Substitutions in a minibinder against a DUF4279 domain-containing protein

The target is a DUF4279 domain-containing protein: MTAAASASFLNLDLELDAASDLAPLAQHLKGRVFILFCGPTDSGFRLALEALTKGRLNSDPKACTDHLLDILETLPSALMQAWQSCTSRVFDYGFDGGLESPPIHMTLPSSTLARAARLGLDFRITVYPFREHSDE

The starting binder is: RLDFEIFRKSAPKIARSMGYDEEKVYELLGNRRKVRQYPELIAEIQNAADAQEAVEIVMRFIRENQ

A model of the two together, with the target as the first chain:
């Protein structure tokens, strides 16, 4: 029995790379985010996280974007310095691809893009291809 | 305890951050019907101390079931 698979939004993750340890920033955000990764990488340090949303808003890319921006815009000045010293700051929008209509849309208003640009954020869109499952 | 759905959706990206093959994790965890076949794995993931430990559990499972 095969159900039709339509494209869907999975999540918005923040991914930061830096030359210095990002644990102080992660500690500050504890309770408002889910920490996906915080530690060394081959080229420095990475913090990856997703905002904790209560209720039903995880399915809306704009709401996720606004929520993270609200959190980040209130960083204390010492942590804003750590943010500004990152070598990479990415909002990574994750999607499942689908087999069928309808298409999925993500619309971010220009005012949202301006907020992200002020924080030096790049956007990445990650689409996982649909794979037909053939297990026995 | 980890929220399995939040973890499941982000696990490929976490694995990439840890230097692992993102596609192997997505192949297993991106299909909800497939992952339901392994309730023991789900339980281990939910009892992990953090998302990085949960990815280590997933990678061990993948190696043992190749």
């Amino acid at each position: 029995m095969t159900a039709a698979a339509s494209a869907s939004f999975l999540n918005l993750d923040l991914e930061l790379d830096a030359a210095s340890d990002l644990a102080p920033l992660a500690q500050h955000l504890k309770g408002r985010v889910f920490i996906l990764f915080c530690g060394p990488t081959d080229s420095g340090f990475r913090l990856a996280l997703e905002a904790l949303t209560k209720g039903r808003l995880n399915s809306d890319p704009k709401a996720c974007t606004d929520h993270l921006l609200d959190i980040l815009e209130t960083l204390p000045s010492a942590l804003m310095q750590a943010w500004q010293s990152c070598t990479s700051r990415v909002f990574d929008y994750g999607f499942d691809g689908g087999l069928e209509s309808p298409p999925i849309h993500m619309t971010l208003p220009s005012s949202t893009l301006a907020r992200a640009a002020r924080l030096g954020l790049d956007f990445r869109i990650t689409v996982y291809p649909f794979r037909e499952h053939s297990d026995e | 305890r980890l929220d399995f759905e939040i973890f499941r959706k982000s696990a490929p990206k976490i694995a990439r951050s840890m230097g692992y093959d993102e596609e192997k994790v997505y192949e297993l965890l991106g299909n909800r019907r497939k992952v339901r076949q392994y309730p023991e794995l789900i339980a281990e993931i939910q009892n992990a101390a953090d998302a990085q430990e949960a990815v280590e559990i997933v990678m061990r499972f993948i190696r043992e079931n190749q």

Every structure and every effect on binding described here is computed, not measured.

1. In the starting design, our first reference, binder Ile14 rests against target Leu36. Is Ile14 to Thr bad news for binding? Prediction: No, it is good news, and this design becomes the reference. Threonine hydrogen-bonds to the backbone of Leu36, probably satisfying a polar group on the target's strand that isoleucine cannot.

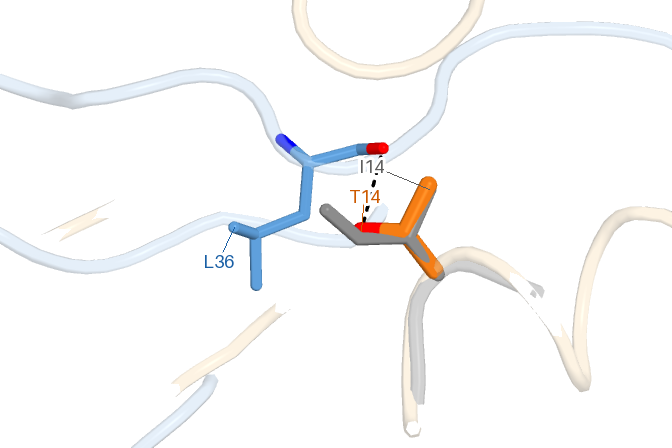
Ile14 to Thr beside target Leu36, with the old side chain gray, the new one orange and the target blue. Dashes in these pictures mark polar contacts in a single prediction; the text follows the consensus of the predictions, so the two can differ.

2. Binder Leu2 touches target Phe34, Ser10 meets target Asn11, Leu36 and Glu50, and Gln52 meets target Phe37 and Cys38. Is binding preserved, improved or reduced following Leu2 to Pro, Ser10 to Glu and Gln52 to Asn? Prediction: Greatly reduced. The binder cannot be placed reliably. Repulsion from target Glu50 may contribute, though no substitution is isolated.

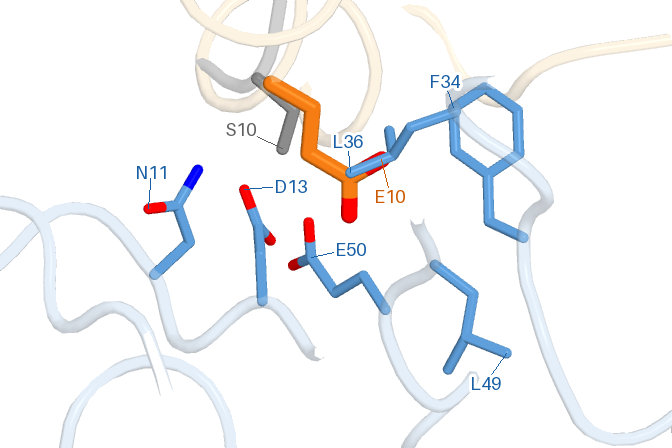
Ser10 to Glu, laid onto the reference pose, near target Asn11, Leu36 and Glu50.

3. Binder Thr14 bonds to target Leu36, Arg16 forms salt bridges with target Glu15 and Asp92, and Lys34 grazes target His133. Is a design with Thr14 to Leu, Arg16 to His and Lys34 to Tyr better, worse or the same? Prediction: Far worse. No dependable complex emerges, plausibly because both the hydroxyl at 14 and the full charge at 16 are gone.

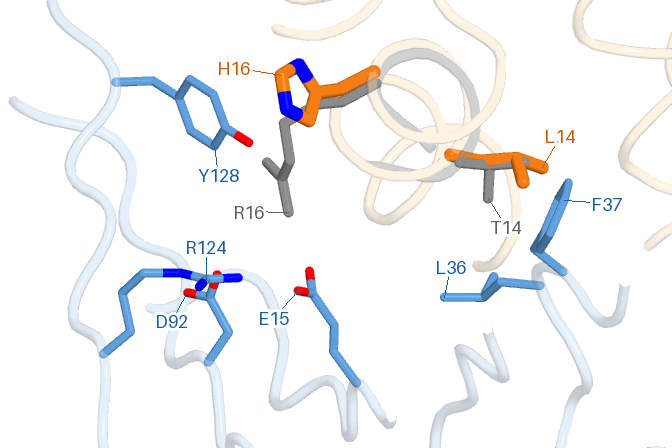
Arg16 to His and Thr14 to Leu near target Glu15, Leu36 and Asp92.

4. Binder Gln52 lies against target Phe37 and hydrogen-bonds to the backbone of Cys38. Is Gln52 to Met bad news? Prediction: Neither good nor bad, so the reference stands. Methionine packs against both residues, perhaps repaying the lost bond with nonpolar contact.

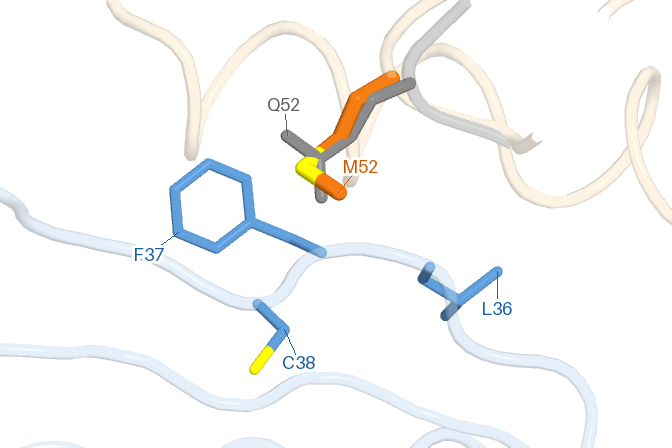
Gln52 to Met near target Leu36, Phe37 and Cys38.

5. Binder Lys9 touches target Leu10, and its backbone bonds to target Asn11. Is binding preserved, improved or reduced following Lys9 to Arg? Prediction: Improved, giving a new reference. Arginine keeps those contacts and adds a hydrogen bond to the Leu10 backbone. This may explain the gain, although binder Ser10 loses its bonds to target Asn11 and Glu50.

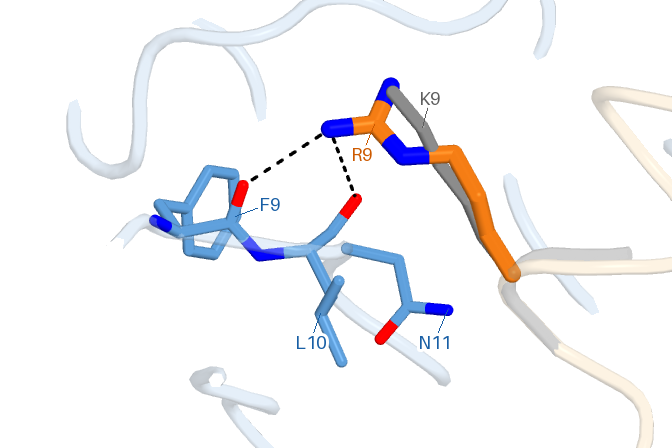
Lys9 to Arg near target Phe9, Leu10 and Asn11.

6. Binder Ala51 sits against target Phe34 and Leu36. Is Ala51 to Phe better, worse or the same as the reference? Prediction: Far worse. The ring touches the same residues, but binder Leu2 leaves target Phe34, and binder Thr14 and Ser17 lose their hydrogen bonds to the target. The extra bulk probably disturbs a close fit.

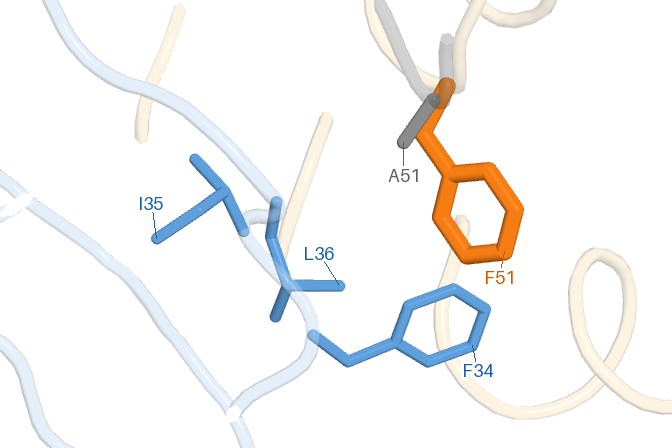
Ala51 to Phe near target Phe34, Ile35 and Leu36.

7. Binder Ile6, Ser10 and Gln52 lean on target Phe34, Leu36 and Phe37, respectively. Are Ile6 to Leu, Ser10 to Met and Gln52 to Val together bad news? Prediction: Yes, very bad. The binder shifts: Leu6 has no lasting contact, Met10 meets target Asn11, and Val52 moves to target Phe34 and Leu36. Position 10 may lack room for methionine, but the causes cannot be separated.

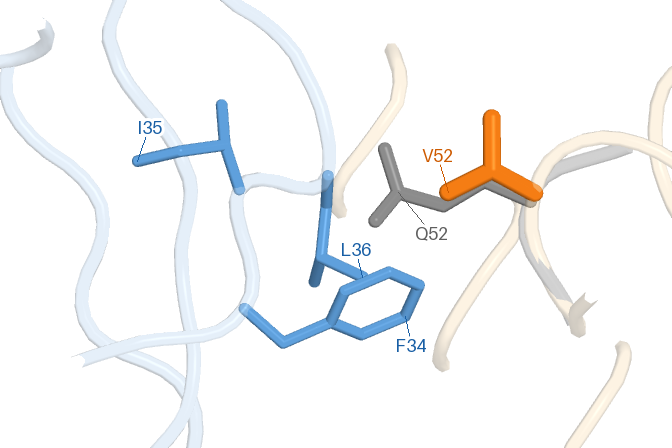
Gln52 to Val near target Phe34 and Leu36, with the old binder laid onto the new pose.

8. Binder Ile6 touches target Phe34, Tyr26 hydrogen-bonds to target Asp96 while resting on Tyr128, and binder Asn31 brushes target Arg131. How does binding fare following Ile6 to Leu, Tyr26 to Phe and Asn31 to Asp? Prediction: It is reduced. Positions 6 and 31 keep their partners, while Phe26 lies against target Tyr128 and Arg131. Losing the bond to Asp96 is one possible cause.

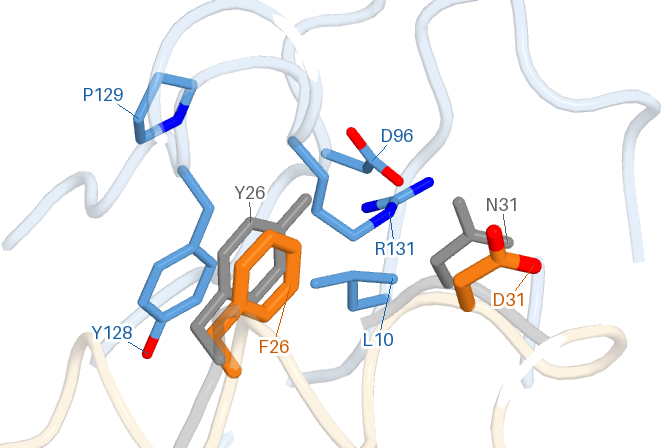
Tyr26 to Phe and Asn31 to Asp near target Asp96, Tyr128 and Arg131.

9. Binder Arg16 pairs with target Glu15 and Asp92, close to the target's positive Arg46 and Arg124. Is Arg16 to Lys better, worse or the same? Prediction: Far worse. Lysine keeps the charge but holds no stable contact, suggesting that arginine's reach and broad guanidinium group are needed to bridge these acids.

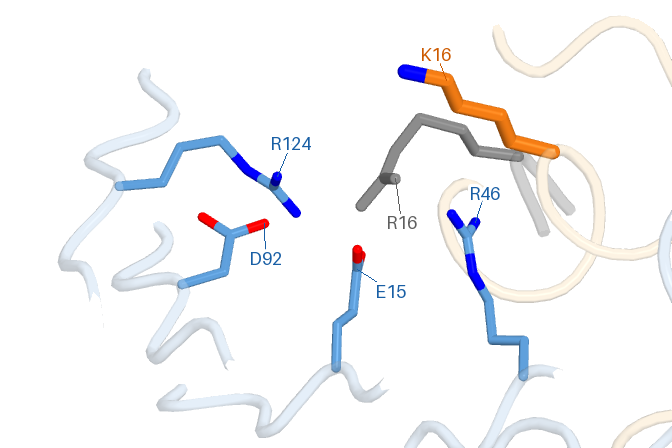
Arg16 to Lys near target Glu15, Arg46, Asp92 and Arg124.

10. Binder Ile6 meets target Phe34, Arg16 bridges those same acids, and Gln52 meets target Phe37 and Cys38. Is combining Ile6 to Leu, Arg16 to Gln and Gln52 to Met bad news? Prediction: Yes. The pose shifts, and Gln16 finds no steady partner, while Leu6 and Met52 keep theirs. Since Met52 alone is about neutral, the lost salt bridges are a likelier cause, though Leu6 may contribute.

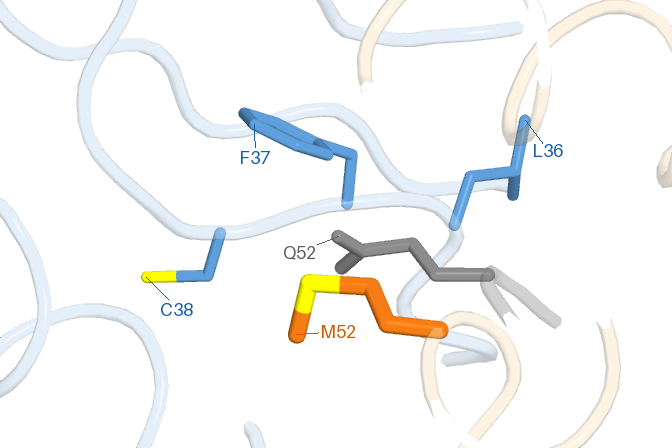
Gln52 to Met beside target Leu36, Phe37 and Cys38.

11. Binder Met18 rests on target Phe37. Is binding preserved, improved or reduced following Met18 to Asp? Prediction: Sharply reduced. The binder has no convincing placement. A short, charged side chain is probably costly to bury against an aromatic ring.

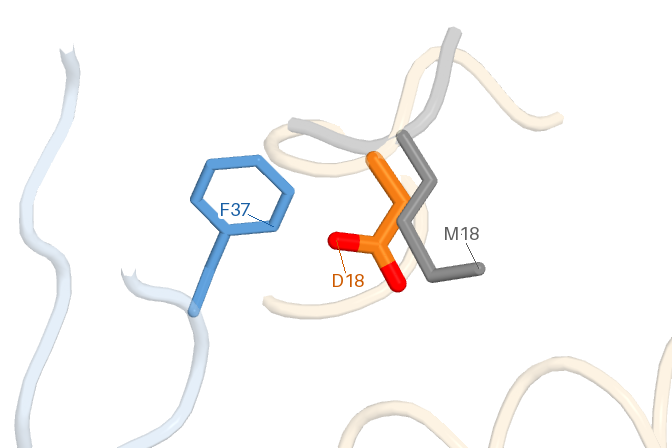
Met18 to Asp beside target Phe37.

12. Binder Phe7 skims target Phe34, Pro12 touches target Tyr128, and Glu23 forms a salt bridge with target Arg131. Is a design with Phe7 to Ile, Pro12 to Val and Glu23 to Val better, worse or the same? Prediction: Far worse. Its placement is uncertain, so contacts cannot explain the result, although valine cannot supply the salt bridge.

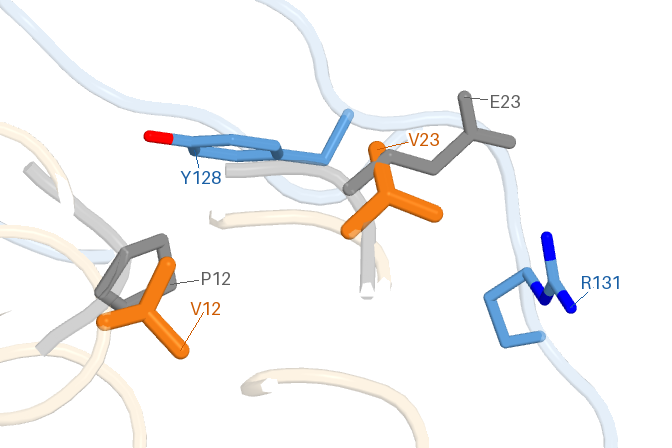
Pro12 to Val and Glu23 to Val near target Tyr128 and Arg131.

13. Binder Arg9 bonds to target Leu10 and Asn11. Binder Ser17 and Gln52 both touch target Phe37, and bond to target Arg46 and Cys38, respectively. Are Arg9 to Ile, Ser17 to Phe and Gln52 to Met bad news? Prediction: No, good news, and all three enter the reference. Ile9 only grazes Asn11, Met52 covers Phe37 and Cys38, and Phe17 spreads across target Glu15, Phe37, Arg46 and Ala48. That broader packing plausibly outweighs the bonds given up, but Phe17 is never tested alone.

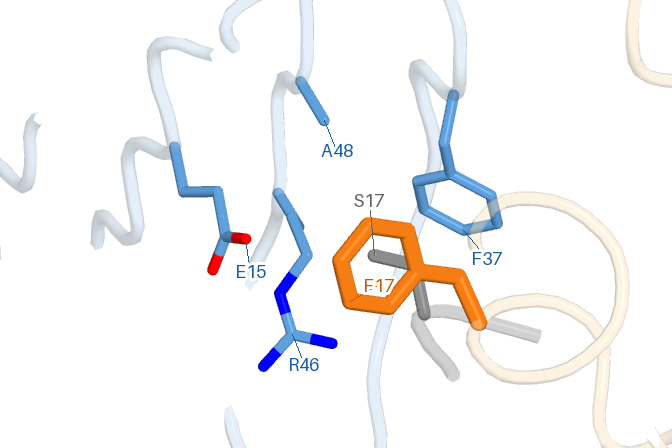
Ser17 to Phe near target Glu15, Phe37, Arg46 and Ala48.

14. Binder Tyr26 now lies on target Arg131 and hydrogen-bonds to target Ser134. Is binding preserved, improved or reduced following Tyr26 to Phe? Prediction: Roughly preserved, and the reference keeps tyrosine. The ring contacts target Arg131 and His133, so the hydroxyl appears dispensable in this setting.

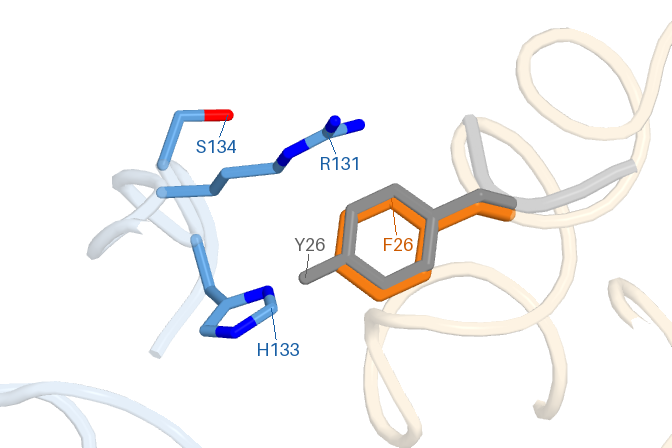
Tyr26 to Phe near target Arg131, His133 and Ser134.

15. Binder Glu23 pairs with target Arg131, Gly30 just reaches target Ser134, and Met52 covers target Phe37 and Cys38. Is a design with Glu23 to Trp, Gly30 to His and Met52 to Phe better, worse or the same? Prediction: Far worse. No reliable arrangement appears. Added bulk, the missing salt bridge or both could be responsible.

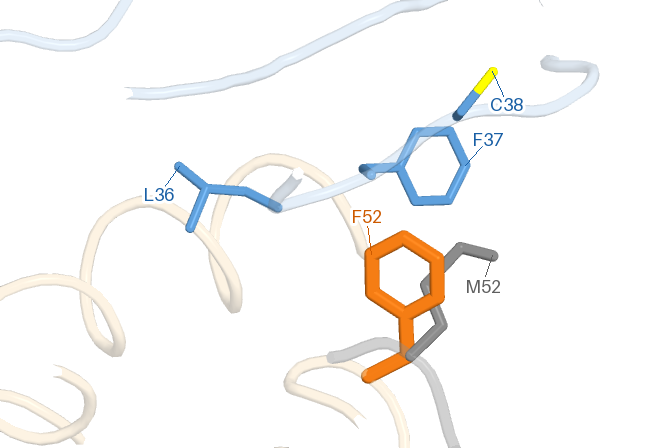
Met52 to Phe near target Leu36, Phe37 and Cys38.

16. Binder Arg32 makes no lasting contact with the target. Is Arg32 to Glu bad news? Prediction: Neither good nor bad, and the reference stays. Glutamate also finds no partner, which probably explains why reversing the charge matters little.

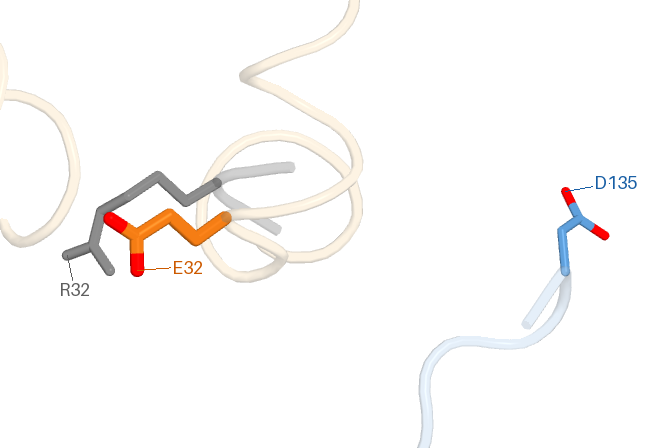
Arg32 to Glu with target Asp135.

Design 13 is the best overall, with a confidently modelled interface and far better predicted binding than the start. It carries Ile9, Thr14, Phe17 and Met52: RLDFEIFRISAPKTARFMGYDEEKVYELLGNRRKVRQYPELIAEIQNAADAMEAVEIVMRFIRENQ

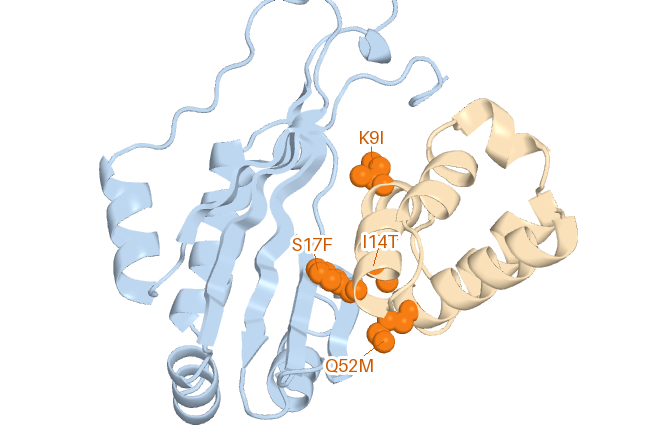
The final complex, with the target pale blue, the binder pale orange and side chains that differ from the start as orange spheres.

What does this target want from a binder? The predictions favor nonpolar cover for its strand residues Phe34, Leu36 and Phe37, supplied by binder Leu2, Ile6, Phe7, Phe17, Met18 and a small Ala51. Within that patch they favor Thr14, which can bond to the target's backbone, while position 52 accepts glutamine or methionine.

Around it, they favor complementary polar groups: binder Lys13 against target Asp13, Glu15 and Asp92, binder Ser10 against target Glu50, and binder Glu23 against target Arg131, which also meets an aromatic ring at binder position 26. Binder Arg16 is favored over lysine where tested, although it is not among the final design's steady contacts.

The clearest things to avoid, on these predictions, are bulk at 51, an acid at 18 and lysine at 16. Larger residues at 10 and loss of the acid at 23 are also suspect, but appear only alongside other substitutions.